Substitutions in a nanobody modelled against TatB

The starting design was a nanobody of 124 residues, and the model could not place it with confidence anywhere on its target, the bacterial preprotein translocase subunit TatB (possibly just one domain of it). All structures and effects described here come from structure prediction, not measurement, and real binding may differ.

Target sequence: MVTIDARGLSCPIPVLKTKQAVKNKEKDLEIISDNNASMENILKYLRAEGYNFAVTEVEDDYIIKAKG

Starting nanobody: QVQLVESGGGLVQTGDSLRLSCAASGRTSSIAQLGWFRQAPGKERELVAAIYRRGGSTYYADFAKGRFTISRDNAKNMLYLRMSSLKPEDTAVYYCAAAREIYDWDDIEKYAYWGQGTQVTVSS

Structure prediction before any mutation:
Amino acid sequence: MVTIDARGLSCPIPVLKTKQAVKNKEKDLEIISDNNASMENILKYLRAEGYNFAVTEVEDDYIIKAKG
Amino acid sequence: QVQLVESGGGLVQTGDSLRLSCAASGRTSSIAQLGWFRQAPGKERELVAAIYRRGGSTYYADFAKGRFTISRDNAKNMLYLRMSSLKPEDTAVYYCAAAREIYDWDDIEKYAYWGQGTQVTVSS
């Protein structure tokens, strides 16, 4: 499982890091986001790539767990 | 630990508007995603619209776009579905549902809590 801490990163960096992990054939991903917009953009990408996901809210953060 | 109760269904005519309500009680702070589903006789239950409890994202099935509006009032623990320009094919039992995490919008098996349903019947 690969963990991507995308907190504090501005658009489009969180999605780009997610794309790189997907291109590297990582099947188990964890992405940590600190805002709705980045979280939603990551989910849009993961959906397009056929990943299943679940997002847990922890205080003001989103923990995205995805499996390809 | 979450109960959902729908209301507002009934018999209406083609072209009418109707607002469905869903009251949530219990551990409502654990809800991350809410949705309206419907099931017509002989058909599978299908997603109508969904919304995150936090943030502004919504989703609508193609048949609902432009006619239905999902909304929520977190202070009152209410979820709403305003339906306009109703057609006989909208006749179904409508269900309120909730998930504890954010999943794909139409992943019906991930919605952990369900109401009992409210009947909407649209006559010509």
């Amino acid at each position: 499982m690969v963990t991507i801490d995308a907190r504090g990163l501005s658009c489009p960096i969180p999605v780009l890091k997610t794309k790189q992990a997907v291109k590297n054939k990582e099947k188990d991903l964890e992405i940590i986001s600190d805002n709705n917009a980045s979280m939603e953009n990551i989910l849009k990408y993961l959906r397009a790539e056929g990943y299943n996901f679940a997002v847990t809210e922890v205080e003001d953060d989103y923990i995205i767990k995805a499996k390809g | 630990q979450v109960q959902l109760v729908e209301s507002g269904g009934g018999l209406v005519q083609t072209g009418d508007s109707l607002r469905l309500s869903c009251a949530a009680s219990g551990r409502t702070s654990s809800i991350a995603q809410l949705g309206w589903f419907r099931q017509a006789p002989g058909k599978e239950r299908e997603l109508v619209a969904a919304i995150y409890r936090r943030g502004g994202s919504t989703y609508y099935a193609d048949f609902a776009k432009g006619r239905f509006t999902i909304s929520r009032d977190n202070a009152k623990n209410m979820l709403y579905l305003r339906m306009s320009s109703l057609k006989p094919e909208d006749t179904a039992v409508y269900y309120c549902a909730a998930a504890r995490e954010i999943y794909d919008w139409d992943d019906i098996e991930k919605y952990a809590y369900w109401g009992q349903g409210t009947q909407v019947t649209v006559s010509s």

Residues are numbered sequentially along each chain, not by an antibody numbering scheme. Each candidate carried one substitution in the nanobody and was compared with the parent, meaning the best design up to that point.

The first candidate was Y52F, in CDR2. With the parent's position unsettled, Y52 had no contacts that could be trusted. Removing its hydroxyl while keeping the ring was predicted to be tolerated, with about the same result as before. The candidate had no reliable placement either and was not kept.

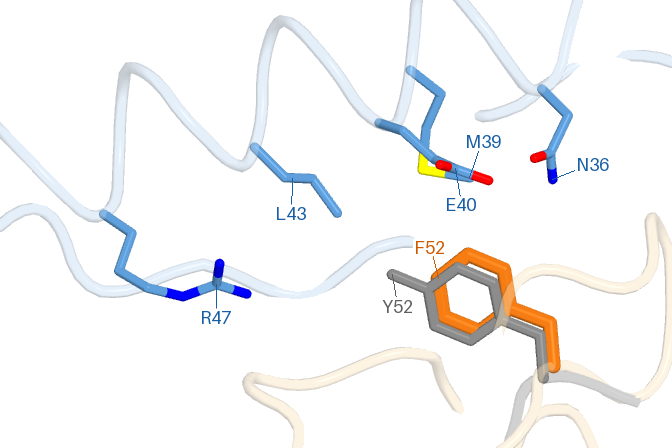
Y52F near target N36, M39, E40, L43 and R47, with the old side chain in gray, the new one in orange and target residues in blue. Here and below, any dashes link polar atoms that lie close in one sampled model; only those that persist from model to model count as bonds in the text.

S57G removed a small polar side chain from CDR2, again at a position with no known partner. Predicted affinity stayed about level. The binding mode remained uncertain, so this said little about what the serine might do in a well-defined complex.

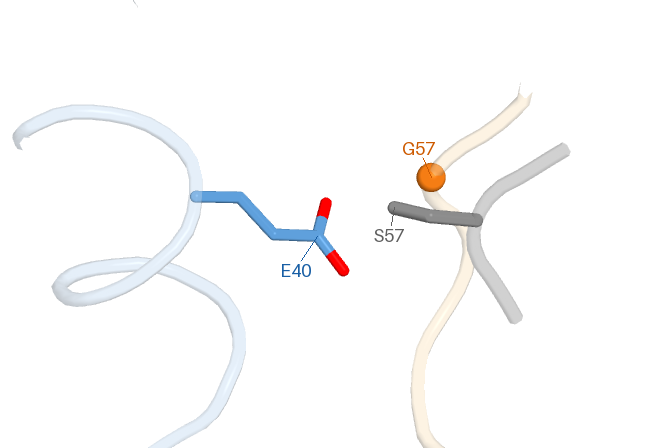
S57G, shown with target E40.

S57W replaced the same unplaced serine with the largest aromatic side chain. This was predicted to be damaging. A bulky indole may be hard to accommodate here, although there was no dependable structure in which to check.

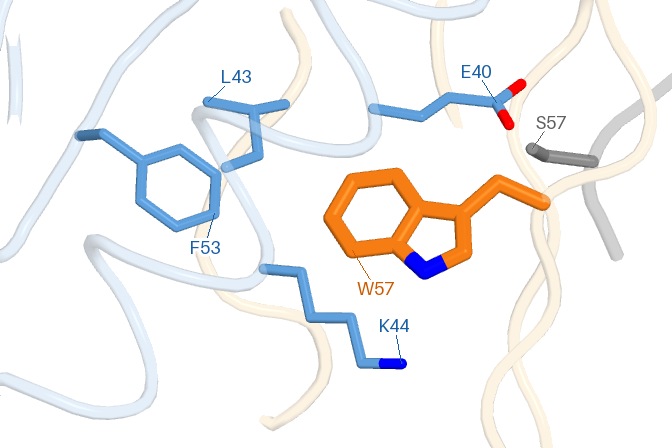
S57W, shown with target E40, L43, K44 and F53.

S57R exchanged that serine for a long, positively charged residue. By the model, the candidate was about as likely to bind as the parent, and its placement was still unresolved. Length alone therefore seemed not to explain the tryptophan result, perhaps because arginine can bend away where a rigid ring cannot.

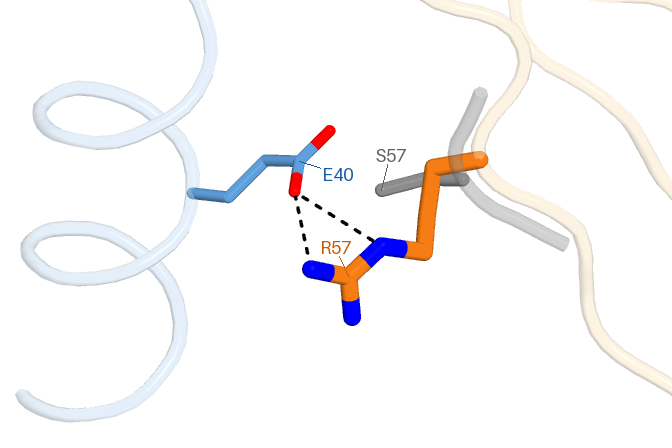
S57R, shown with target E40.

R54A cut a CDR2 arginine, whose partners were unknown, back to a methyl group. Predicted affinity decreased. No contacts could be assigned to explain this, but it suggested that the arginine's charge or reach was useful.

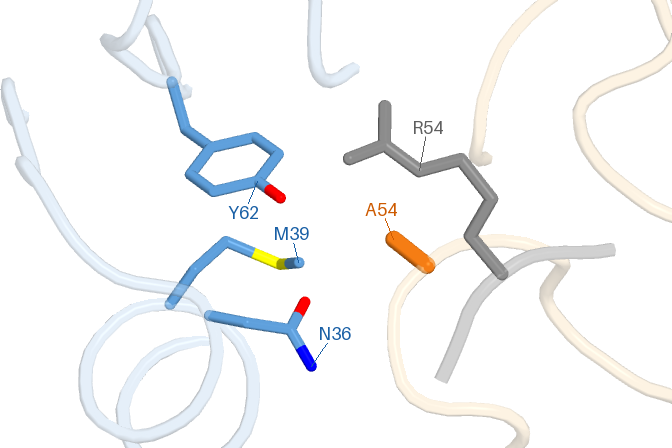
R54A with the two designs superimposed, shown with target N36, M39 and Y62.

In CDR3, D104S turned an aspartate with no established contacts into a neutral serine. The result was a predicted loss, again without a trustworthy complex. The missing negative charge was one possible cause.

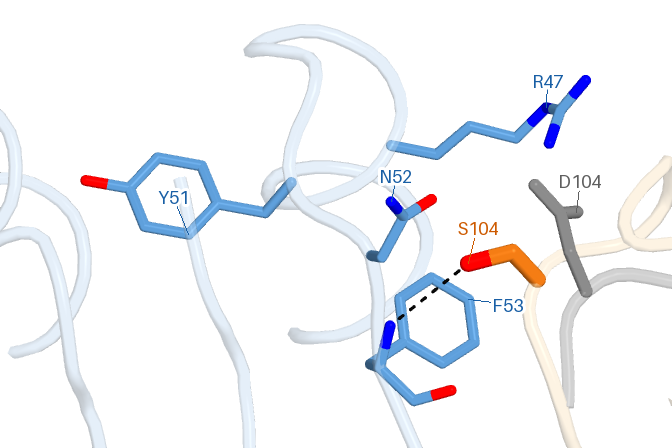
D104S, shown with target R47, Y51, N52 and F53.

E101I traded another acidic residue of CDR3, also without a defined partner, for a branched hydrophobic one. The model treated it as tolerated, with no real gain, and still could not settle on an arrangement. At this stage the two acidic positions did not appear equally sensitive.

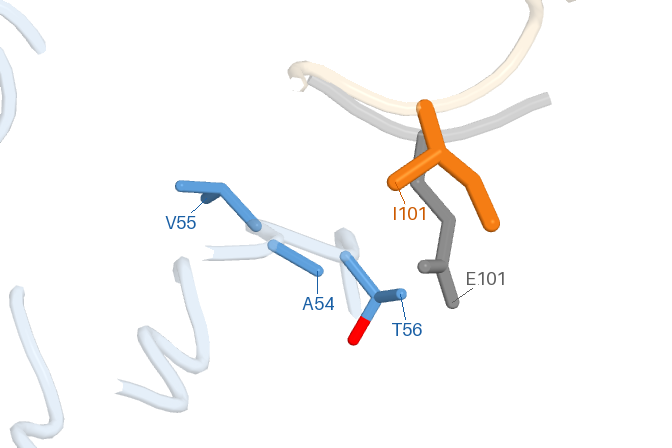
E101I, shown with target A54, V55 and T56.

Y103N replaced a CDR3 tyrosine, whose contacts were likewise undetermined, with a small amide. Predicted affinity was lower. The loss of a broad aromatic surface may have mattered, but the model offered no firm geometry to support that reading. The starting design remained the parent.

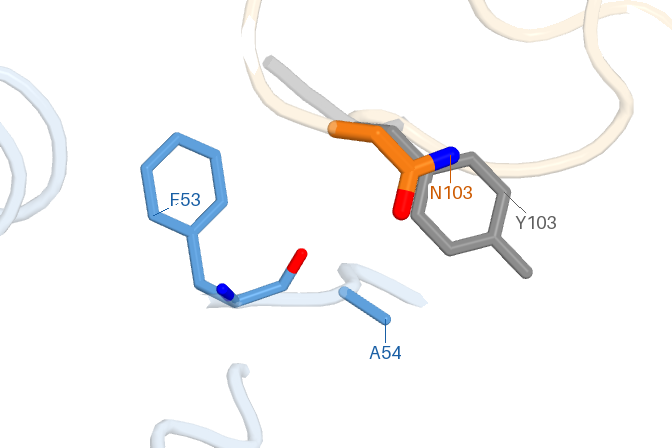
Y103N, shown with target F53 and A54.

A32S added a hydroxyl to a CDR1 alanine that had no assignable contacts. It was predicted to be advantageous, and the nanobody now took up a confident position. The new serine formed a hydrogen bond to E57, on a strand of the target. CDR3 lay along that strand, and CDR2 reached both the strand and a neighbouring helix. A hydroxyl is a good donor for a carboxylate, and this small addition may have been enough to favor one arrangement over its alternatives. The candidate became the parent.

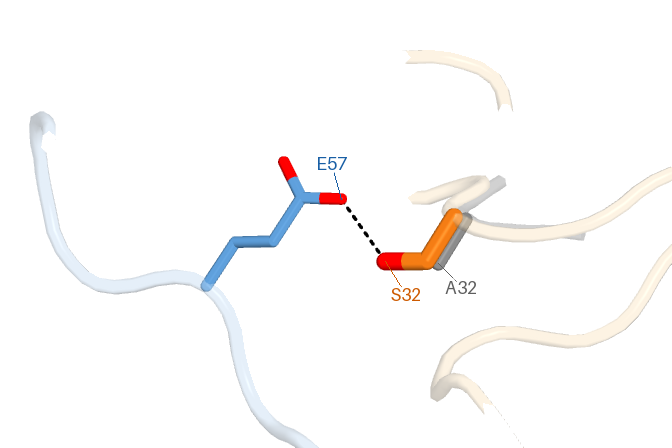
A32S, shown with target E57.

S32R put an arginine in place of the serine that hydrogen bonded to target E57. Predicted affinity fell sharply, and the model could no longer place the nanobody with confidence. A positive charge beside a glutamate looks attractive on paper, but a partner within reach of serine is probably too close for a side chain as long as arginine.

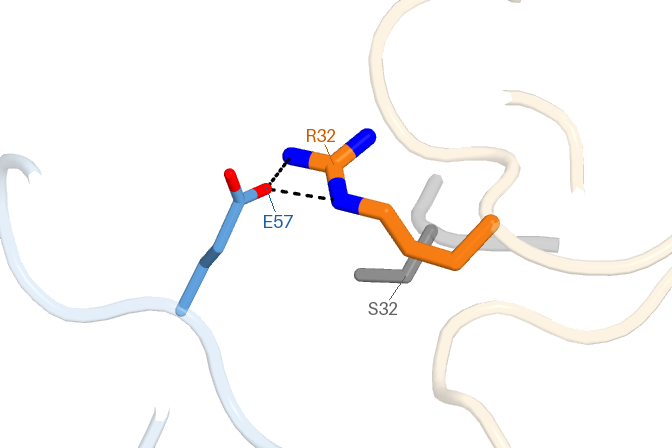
S32R, shown with target E57.

I102V shortened a CDR3 isoleucine by one carbon. In the parent, I102 rested against target M39 and V55, and its backbone was hydrogen bonded to the backbone of V55, as in a pairing of strands. This conservative substitution brought a large predicted loss, and the complex became ill-defined. Valine can make the same backbone bond, so the likelier cause was poorer filling of the hydrophobic patch, which may help hold the two backbones together.

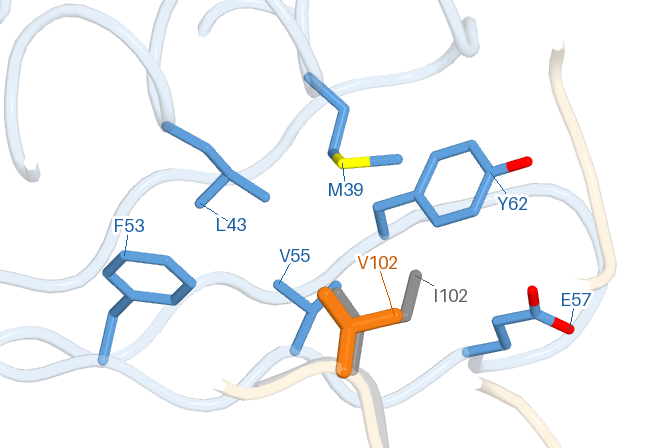
I102V, shown with target M39, L43, F53, V55, E57 and Y62.

D104E lengthened the CDR3 aspartate, which in this parent formed a salt bridge with R47 on the target helix. Predicted affinity increased. The glutamate kept the salt bridge and also lay against target R47 and F53. The extra methylene seemed to add surface contact without giving up the charge pair, which would also fit the earlier loss with short, neutral serine. The new parent carried A32S + D104E.

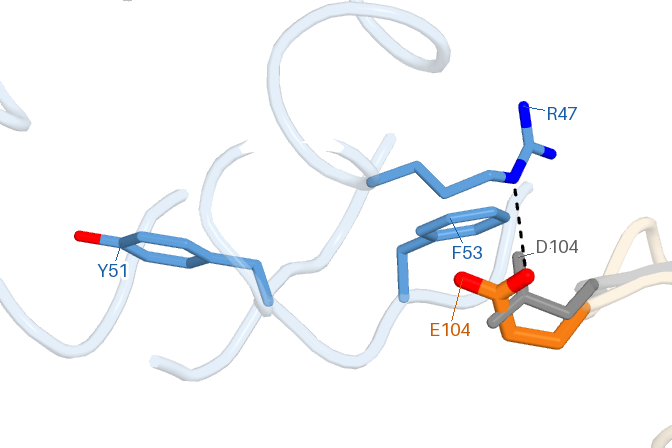
D104E, shown with target R47, Y51 and F53.

E104T then replaced that glutamate, with its salt bridge to target R47 and its contact with target F53, by a short, branched, uncharged residue. By the model, this candidate was far less likely to bind, and it had no dependable placement. The four residues seen at this position told a consistent story: a negative charge appeared to matter most, and the longer acid used the space better.

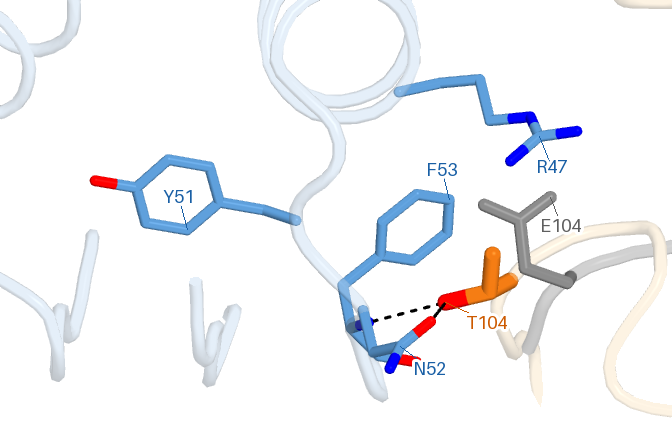
E104T, shown with target R47, Y51, N52 and F53.

R54F placed an aromatic ring in CDR2 where the arginine made a salt bridge with target E57 and a hydrogen bond to target Y62. It was predicted to be severely damaging. The well-defined complex disappeared, plausibly because phenylalanine offers bulk but can supply neither polar interaction.

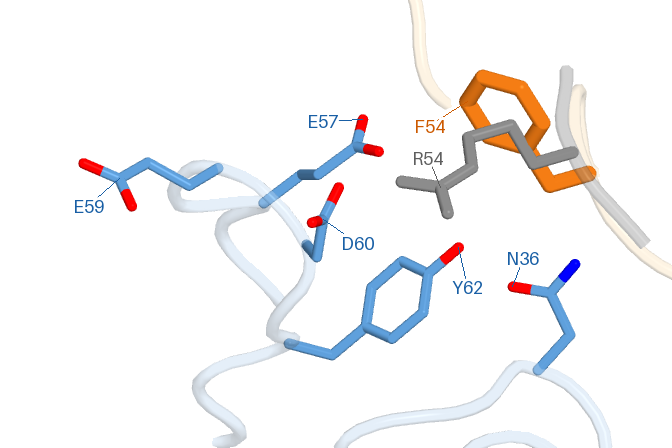
R54F, shown with target N36, E57, E59, D60 and Y62.

S57P introduced a proline at the CDR2 serine, which by now donated a hydrogen bond to E40 on the target helix. Predicted affinity was lower than the parent's. The proline still touched target E40 but could not hydrogen bond to it, and other contacts shifted. The backbone of nanobody G55 gained a hydrogen bond to target N36, and nanobody I102 reached target Y62. Meanwhile nanobody S32 lost its bond to target E57, and nanobody Y52 lost contact with target E40. Since glycine and arginine had been tolerated here, albeit in a poorly placed parent, the cost may have come more from proline's rigid backbone than from the missing hydroxyl.

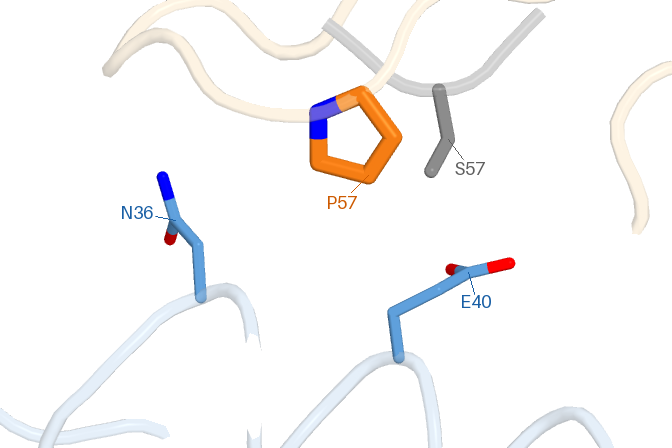
S57P, shown with target N36 and E40.

Y52E substituted an acid for the CDR2 tyrosine that leaned on M39 and E40 of the target helix. A large predicted loss followed, with no reliable binding mode. The substitution removed the ring and would have put a negative charge beside target E40, so repulsion was a reasonable explanation.

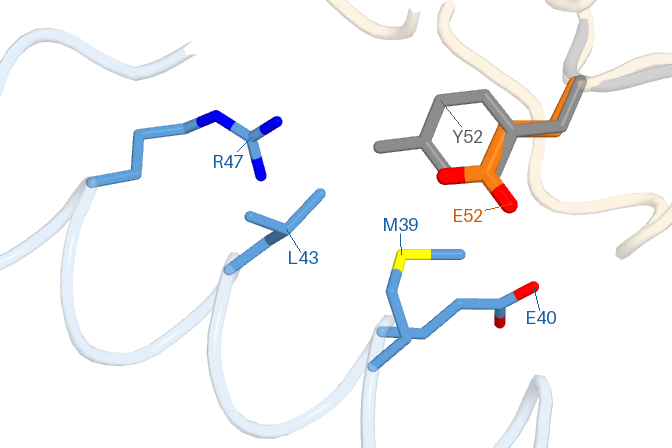
Y52E with the two designs superimposed, shown with target M39, E40, L43 and R47.

S32K exchanged the CDR1 serine, the hydrogen bond donor to target E57, for a lysine. Predicted affinity dropped steeply, and the nanobody's position became uncertain. Two long basic residues had now behaved alike, while serine had improved on alanine. The position seemed to need a donor small enough to fit.

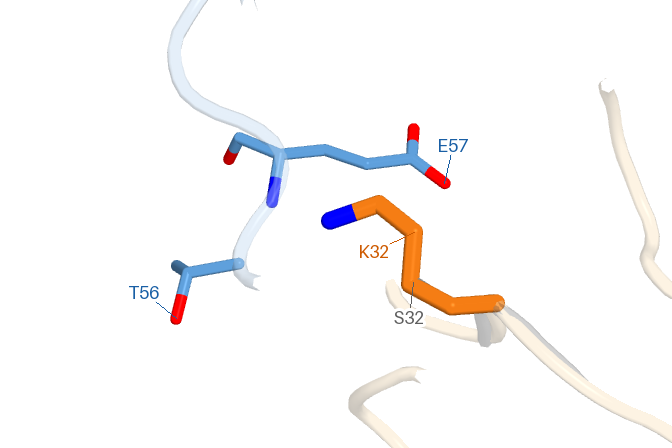
S32K with the two designs superimposed, shown with target T56 and E57.

R54V put a small branched hydrophobe in place of the arginine that engaged target E57 and Y62. The model judged it much less likely to bind and found no convincing placement. Alanine, phenylalanine and valine differ widely in size, yet all gave predicted losses here, which pointed to the charge and hydrogen bonding that all of them lack.

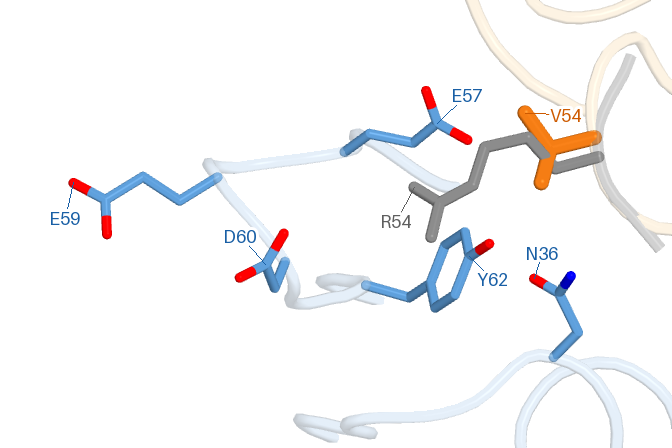
R54V, shown with target N36, E57, E59, D60 and Y62.

Y52R brought a positive charge to the position where tyrosine contacted target M39 and E40. It gave a large predicted gain. The arginine lay along target E40 and formed a salt bridge with it, giving up the contact with target M39. Elsewhere, nanobody I102 gained contact with target Y62, while nanobody R53 lost a salt bridge to target E57 and nanobody E101 no longer rested on target V55. Charge was the simplest reading of the series at position 52: phenylalanine changed little, an acid was strongly disfavored and a base strongly favored. This substitution was kept.

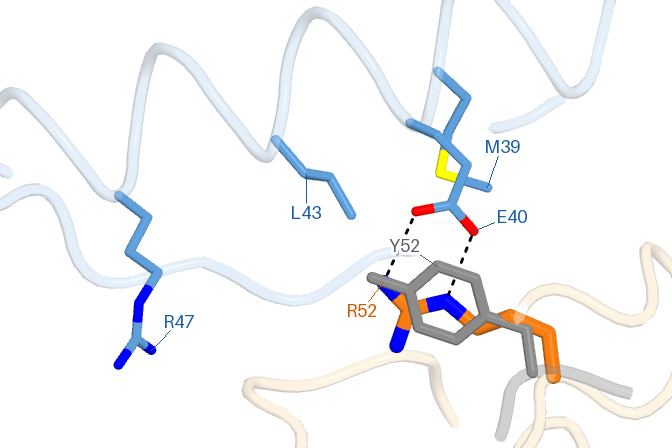
Y52R, shown with target M39, E40, L43 and R47.

The best design overall was therefore A32S + Y52R + D104E. Its predicted affinity was far higher than that of the starting design, and its interface was modelled with confidence.

Final nanobody: QVQLVESGGGLVQTGDSLRLSCAASGRTSSISQLGWFRQAPGKERELVAAIRRRGGSTYYADFAKGRFTISRDNAKNMLYLRMSSLKPEDTAVYYCAAAREIYEWDDIEKYAYWGQGTQVTVSS

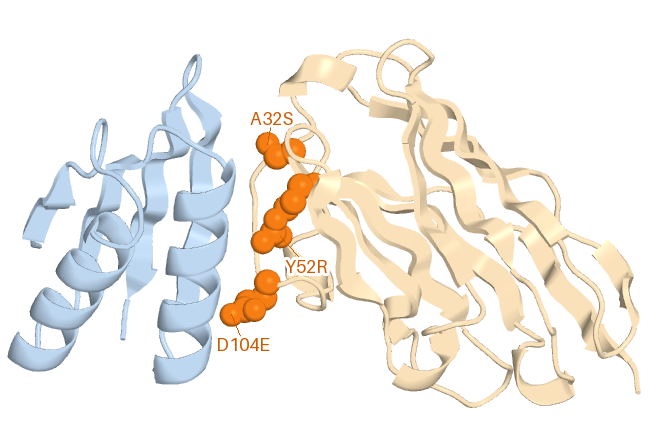
The whole final complex, with the target in pale blue, the nanobody in pale orange and the side chains that differ from the start as orange spheres.

The predictions favored a binder that paired with the target's strand at V55 and matched the charges around it. At the centre, nanobody I102 made the backbone hydrogen bond to target V55 and packed against target V55, E57 and Y62, and even valine appeared too small for the job. Beside it, nanobody Y103 covered target A54, where the ring was preferred to a small amide. Nanobody E101 hydrogen bonded to target T56, although its one replacement had been tolerated before any placement was firm.

Around that centre, the model preferred arginine at nanobody position 52 to pair with target E40, supported by a hydrogen bond from nanobody S57. It preferred arginine at position 54, which in the final design paired with target E57 and bonded to the backbone of target E59, and a small hydroxyl at position 32 for the same E57. At position 104 it favored glutamate, long enough to pair with target R47 while touching target F53. By these predictions, the things to avoid were long basic residues at nanobody position 32, an acid at 52, hydrophobic replacements at 54, tryptophan or proline at 57, and short uncharged residues at 104.